The target is a NifU C-terminal domain-containing protein of the NIF iron-sulfur cluster assembly system in Hyphomicrobiales, possibly just one domain of it. The site is a pair of helical stretches and the loops nearby, mixing exposed phenylalanines with charged side chains.

Target sequence: MRQDQTFSKPASESERARIIAETLEALREKFRADGGDIALVSIDGPRVKVRLAGACVGCGAANETLGFVRKQLSLALGGGPVSVIPALDAEPA

Starting nanobody: QVKLEESGGGLVQAGRSLRLSCAASEHLSLYLRVGWFRQAPGKERESVAVISNADDSISYADSVKGRFTISRDNAKKTLYLQMNSLKPEDTAVYYCAAGGLGKREFTSWGQGTQVTVSS

The two are predicted to dock like this:
Amino acid sequence: MRQDQTFSKPASESERARIIAETLEALREKFRADGGDIALVSIDGPRVKVRLAGACVGCGAANETLGFVRKQLSLALGGGPVSVIPALDAEPA
Amino acid sequence: QVKLEESGGGLVQAGRSLRLSCAASEHLSLYLRVGWFRQAPGKERESVAVISNADDSISYADSVKGRFTISRDNAKKTLYLQMNSLKPEDTAVYYCAAGGLGKREFTSWGQGTQVTVSS
């Protein structure tokens, strides 16, 4: 995914879900390099539920990390509305 | 994975200015944090200035506030450190860094550029 390109808003819910999944998968490399991980749990309208794992879990940077993920998703979706929420422990990734 | 290369260091008289540049092999917006660190002889590496890409906030070490300014040009994949009113205490190797997800602060580092401030 090239960061110097302008992204268009998705034409369908299917395309939106694909973009979210691909964007999160691309981010996993950066998370893993820092000793963590991220996985898509579910998409419910504008709400994207994720599970953070590894070194970042429970750290004071969790809110900053989720804000960063939200910004990356928003950019990939052409600036469309998106929120990122952490999964509960009982919700497998 | 990102390659970082610092430039702009050198020998300078106290009270003068230098501008450091850090060329990156990919967009710095792909990292949670980007910043400048320094290590003086016999001391541990310390944070100088850091940008968070989550909210674009900037933090500075107390010793450089009001004198140093971090900035970036995302289109040019470049991070800058403008260092004004330099003091001998600013003498160090300066490093560019990117990463900062979770407790592992930074995983990508440049090789460093020496800044020496003479009185």

Residues are numbered sequentially along each chain, without an antibody scheme. All structures and binding effects here are computed, not measured, and may be mistaken.

At the start, the nanobody's CDR1 and CDR2 pack around target Phe68 and form salt bridges with target Lys30, Glu64 and Lys71, while CDR3 reaches target Phe31 and Asp34. Each mutant is built on the current lead, the best design so far, and compared with it.

L32S, in CDR1, ranks far lower. The binder's Leu32 packs against target Glu64 and Phe68, whereas the serine mutant has no reliable pose. A small polar side chain probably cannot replace leucine's nonpolar cover over the aromatic ring.

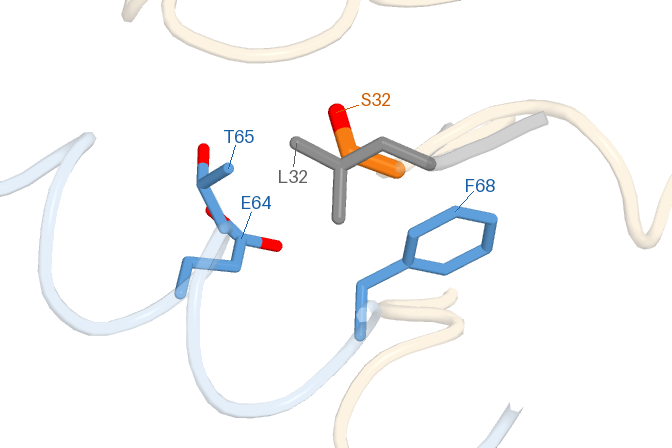
L32S beside target Glu64, Thr65 and Phe68, with the old side chain gray, the new one orange and target residues blue. Dashes in these pictures mark polar contacts in a single prediction; the text follows the consensus of the predictions, so the two can differ.

E26T, also in CDR1, is predicted to be harmful. The binder's Glu26 forms a salt bridge with target Lys30, which the shorter, neutral threonine cannot do. The mutant's placement is uncertain, so the missing charge pair is only a likely cause.

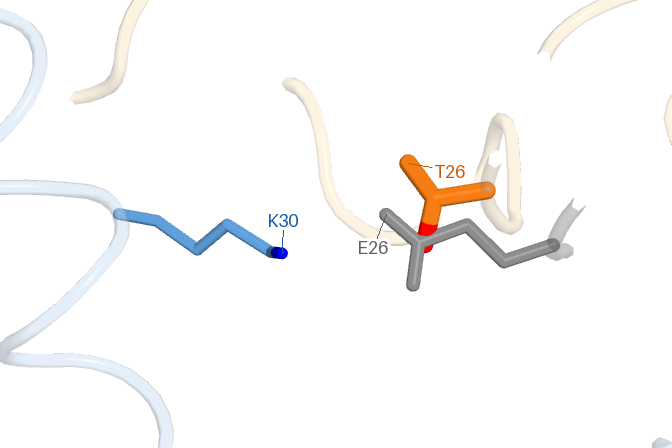
E26T with target Lys30.

The double swap S29Y/L101P outperforms the starting design in silico. In CDR1, Ser29 only grazes the target, while Tyr29 packs on target Leu75 and makes a backbone hydrogen bond to target Gln72. In CDR3, Pro101 keeps leucine's packing on target Lys30, Phe31 and Phe68 but gives up target Asp34. That aspartate trades its hydrogen bond with the binder's Thr107 for backbone bonds from Lys103 and Arg104, plus an Arg104 salt bridge. Either swap could be responsible, and both carry forward.

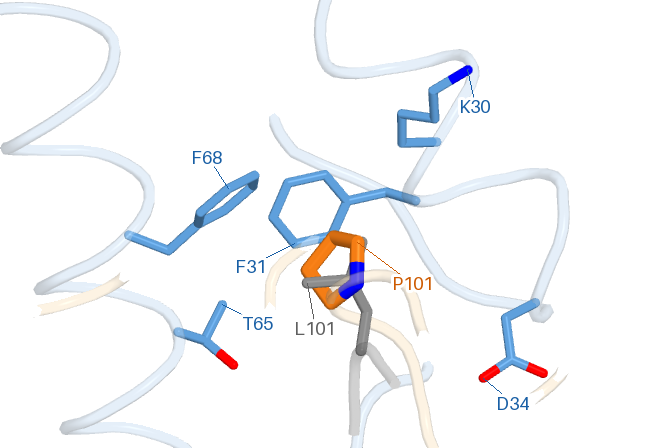
L101P among target Lys30, Phe31, Asp34, Thr65 and Phe68.

With Y31A, predicted binding is reduced. Tyr31 in CDR1 rests on target Lys30, while alanine merely brushes target Phe68, and the binder's Arg104 loses its salt bridge. Removing so much bulk may leave the loop less well supported.

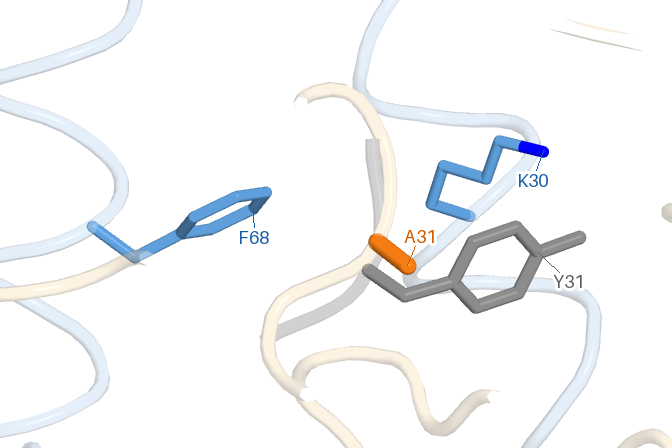
Y31A near target Lys30 and Phe68.

D56W underperforms in silico. Asp56 in CDR2 pairs with target Lys71, which tryptophan hardly reaches. The lysine seems better served by an opposite charge than by a large ring.

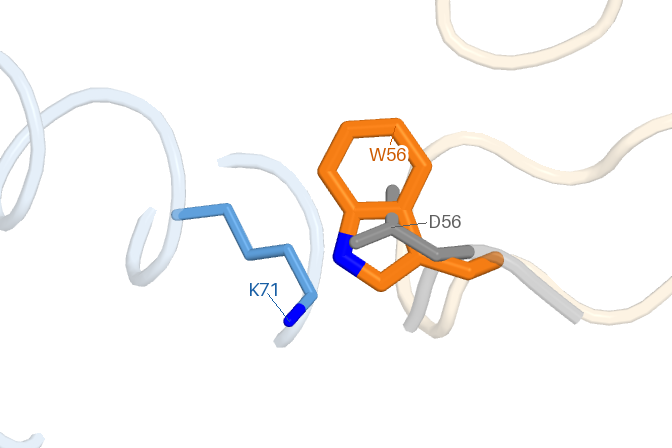
D56W with target Lys71.

The predicted effect of Y29F is negative. Phenylalanine keeps both the backbone bond to target Gln72 and the packing on target Leu75, so local contacts do not explain why the hydroxyl should matter. Farther away, target Asp34 gains a bond to the binder's Gly102 backbone and loses the Arg104 salt bridge.

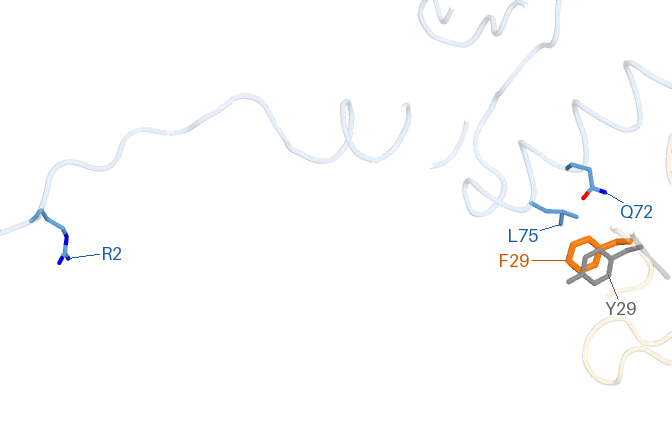
Y29F near target Arg2, Gln72 and Leu75.

R104N, in CDR3, leaves predicted binding essentially unchanged. Arginine's contacts with target Asp34, salt bridge included, give way to asparagine packing on target Cys56. The aspartate now bonds to the backbones of the binder's Gly100 and Gly102 instead of Lys103, suggesting that this loop has interchangeable ways to hold it. The current lead keeps Arg104.

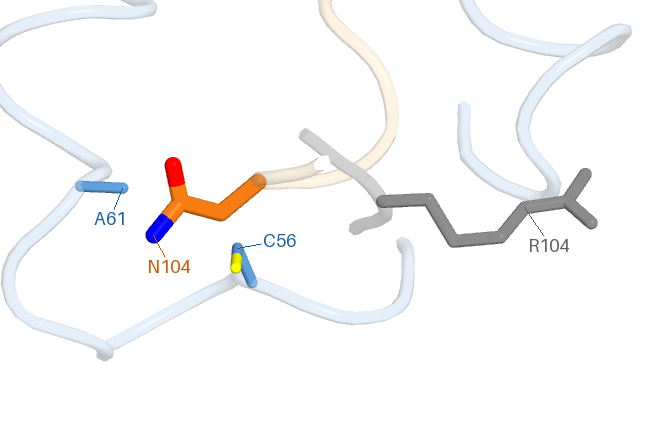
R104N near target Cys56 and Ala61, with the old binder laid onto the new pose.

G102I is predicted to be helpful. Glycine at this CDR3 position scarcely meets target Asp34, but isoleucine packs against target Phe31, Asp34, Gly36 and Ala55 and bonds to the aspartate through its backbone. The binder's Pro101 also gains a backbone bond to target Thr65. Filling this space with a branched hydrocarbon apparently outweighs the loss of Arg104's contacts with the aspartate, and the mutant becomes the current lead.

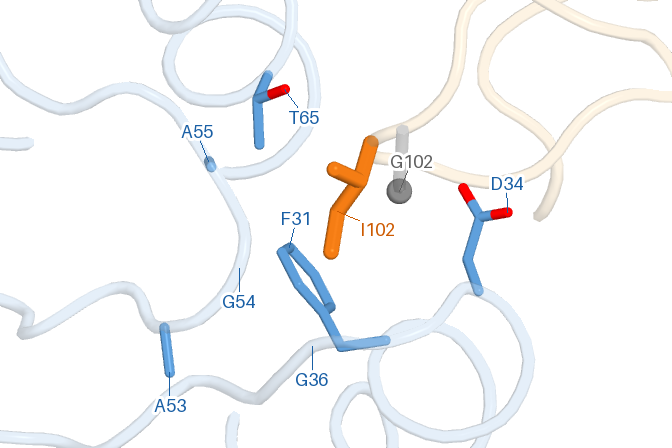
G102I among target Phe31, Asp34, Gly36, Ala53, Gly54, Ala55 and Thr65.

A54P/P101L ranks far lower. In the current lead, Ala54 of CDR2 lies against target Glu64, Gly67 and Phe68, and Pro101 covers the target's Phe31 region. The mutant yields no dependable pose. Proline at 54 could distort CDR2 by restricting its backbone, but this pair alone cannot assign the blame.

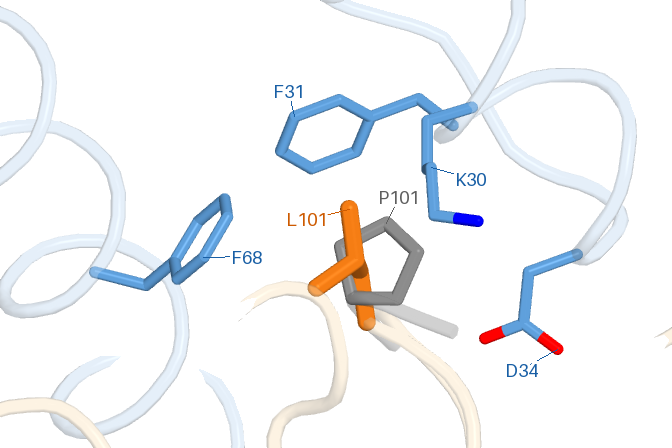
P101L near target Lys30, Phe31, Asp34 and Phe68.

Predicted binding drops with L30H. Leucine and histidine at this CDR1 position both make only glancing contact with target Lys30, Phe68 and Gln72, which leaves the drop unexplained. The more polar ring may suit the loop itself less well.

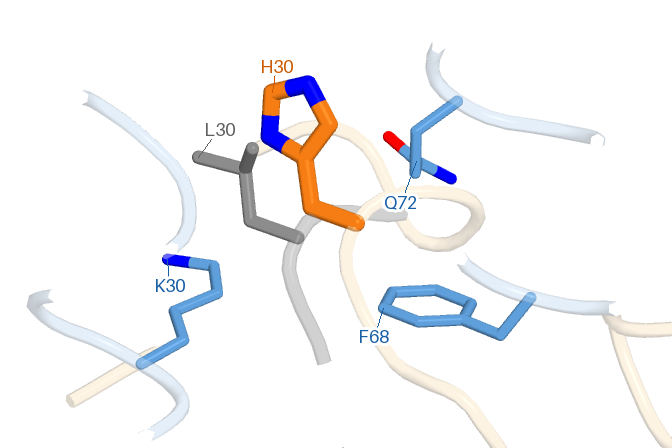
L30H near target Lys30, Phe68 and Gln72.

K103R, in CDR3, is predicted to be harmless, but offers no clear gain. Arginine retains lysine's packing and backbone bond with target Asp34 and adds a salt bridge. A charge pair often yields little when both partners must shed water to form it, which may apply here. Lys103 stays.

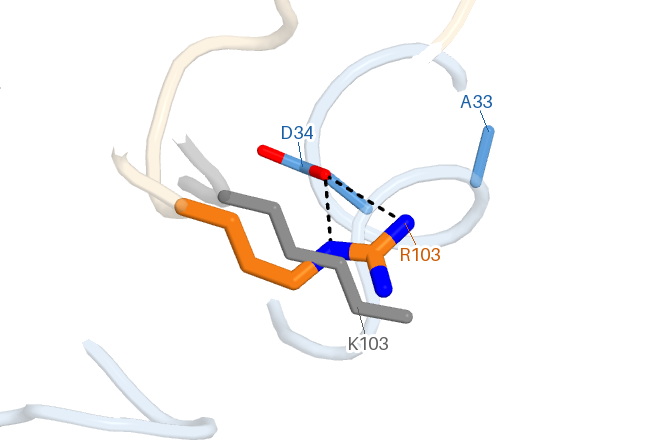
K103R beside target Ala33 and Asp34.

Y31I ranks about level with the current lead and is not adopted. Like alanine before it, isoleucine loses the packing on target Lys30 and only skims target Phe68. The binder's Pro101 also leaves that lysine, while Asn53 gains packing on target Phe68 and Ile102 on target Gly54. Since isoleucine is tolerated and alanine is not, bulk may count for more here than the lysine contact.

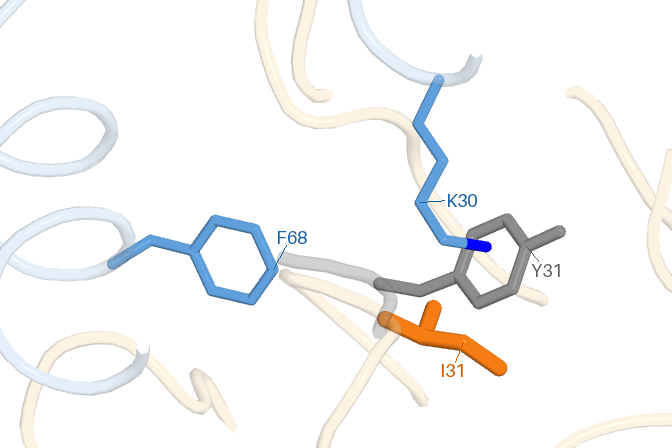
Y31I near target Lys30 and Phe68.

With G99K, predicted binding is improved, and the swap joins the current lead. Neither glycine nor lysine at this CDR3 position holds a steady contact with the target, though the binder's Ile102 gains packing on target Gly54. Any benefit is probably indirect: replacing a flexible glycine may steady the loop.

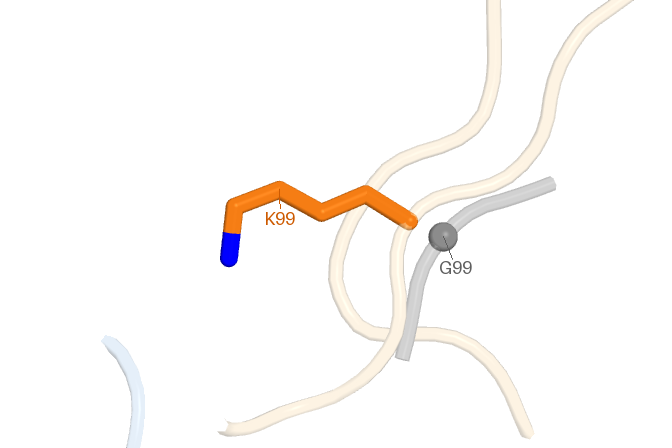
G99K, with no target residue close enough to be drawn.

Y29Q/A54H underperforms in silico. The binder's Gln29 preserves the backbone bond to target Gln72, and His54 occupies alanine's place against target Glu64, Gly67 and Phe68. However, the binder's Ser52 loses its hydrogen bond to that glutamate. Histidine may crowd CDR2, or the tyrosine may be missed, and the two effects cannot be separated.

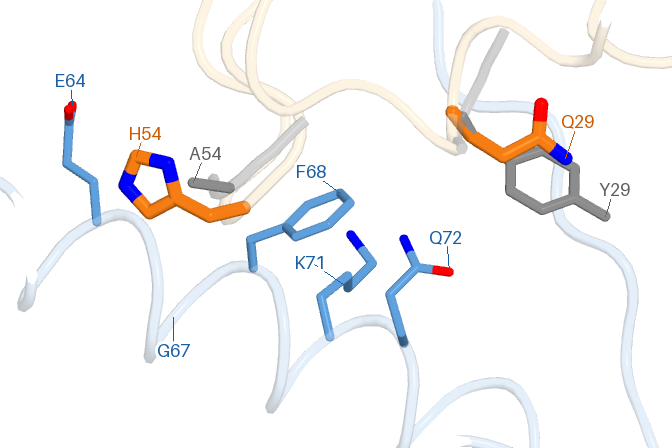
A54H and Y29Q with target Glu64, Gly67, Phe68, Lys71 and Gln72.

The predicted effect of L32Y is strongly negative. Tyrosine holds no stable contact where leucine packs on target Glu64 and Phe68, and the binder's Ser52 and Ala54 lose the glutamate too. Taken with the serine result, this suggests a snug space that needs a nonpolar side chain of about leucine's size.

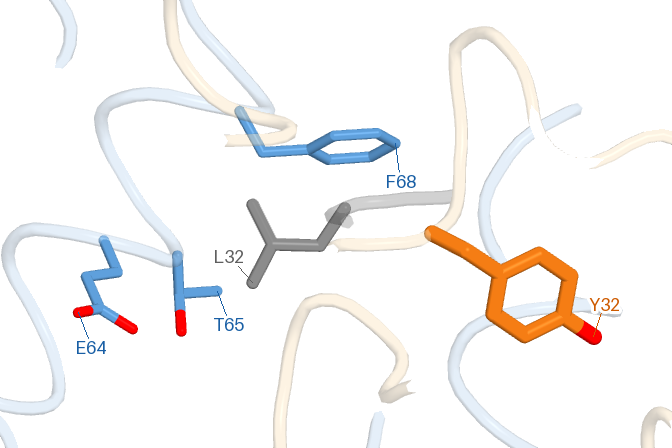
L32Y beside target Glu64, Thr65 and Phe68.

R33N/I102N is predicted to be very harmful. In CDR1, Arg33's salt bridge and packing with target Glu64 shrink to a hydrogen bond. In CDR3, Asn102 still touches target Phe31 and Asp34 but loses isoleucine's reach to target Gly36 and Gly54, while the binder's Pro101 and Lys103 each loosen their hold on the aspartate. Lost charge and lost nonpolar packing are both plausible causes.

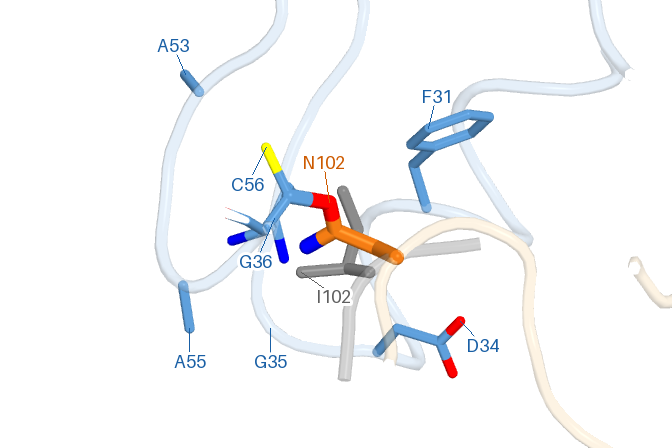
I102N among target Phe31, Asp34, Gly35, Gly36, Ala53, Ala55 and Cys56.

P101L on its own is predicted to be neutral, so proline stays. Leucine keeps the packing on target Phe31 and Phe68 and the backbone bond to target Thr65, adds target Lys30, and exchanges packing on target Asp34 for a backbone bond. The binder's Tyr29 shifts from target Gln72 to Arg2 and Gln3. This result points to A54P as the damaging half of A54P/P101L, and to S29Y as the useful half of S29Y/L101P, although the backgrounds differ.

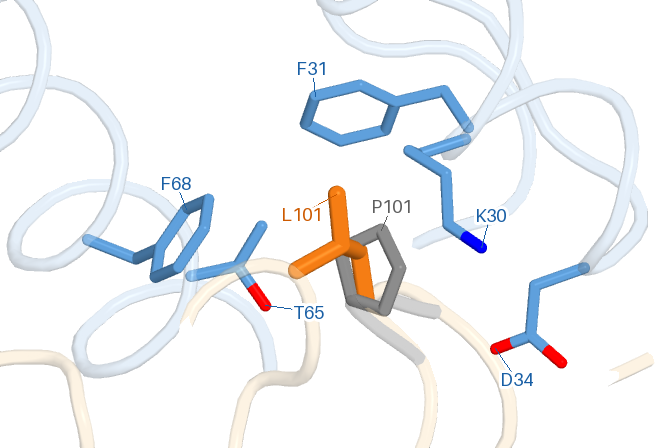
P101L among target Lys30, Phe31, Asp34, Thr65 and Phe68.

S52M, in CDR2, ranks about the same as the current lead and is set aside. Methionine gives up serine's hydrogen bond to target Glu64, and the binder's Ala54 stops packing there. That bond thus looks dispensable, and its loss is unlikely to account by itself for the Y29Q/A54H or L32Y results.

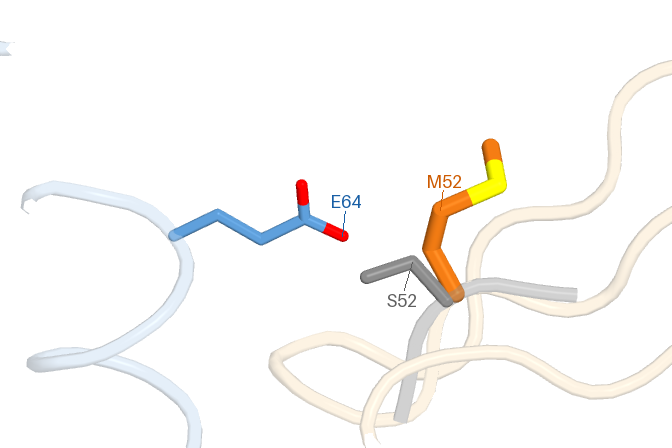
S52M with target Glu64.

The best design overall is S29Y/G99K/L101P/G102I, which ranks far higher than the start and has a confidently predicted interface.

Final nanobody: QVKLEESGGGLVQAGRSLRLSCAASEHLYLYLRVGWFRQAPGKERESVAVISNADDSISYADSVKGRFTISRDNAKKTLYLQMNSLKPEDTAVYYCAAKGPIKREFTSWGQGTQVTVSS

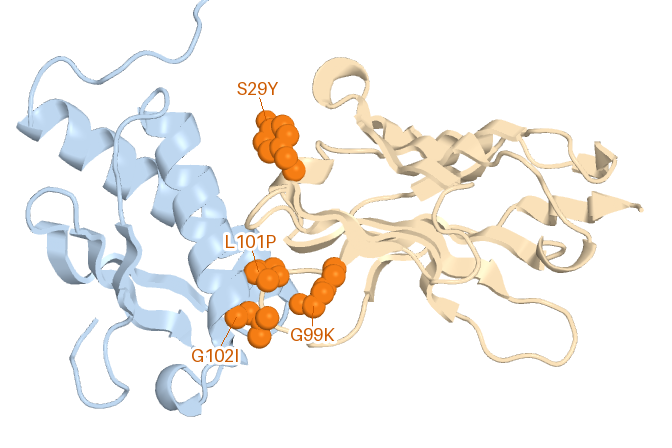
The final complex, with the target pale blue, the binder pale orange and side chains that differ from the start as orange spheres.

For this target, the predictions favor a nonpolar center with complementary charges around it. On the binder, that means leucine at 32 against target Phe68, proline or leucine at 101 across both target phenylalanines, and isoleucine at 102 beside target Phe31 and the glycine-rich loops. They favor acidic residues at binder positions 26 and 56, facing target Lys30 and Lys71. Arginine at 33, facing target Glu64, and alanine at 54 are worth keeping, though neither is tested alone. Target Asp34 appears well served by CDR3 backbone bonds, with no predicted reward for an added salt bridge.

Around this core, the predictions favor tyrosine at binder position 29, leucine at 30, a bulky residue at 31 and lysine rather than glycine at 99, while 52, 103 and 104 tolerate the swaps tried. They argue against a small polar residue or a large ring at 32, against removing either acidic partner of the target's lysines and, less directly, against proline at 54.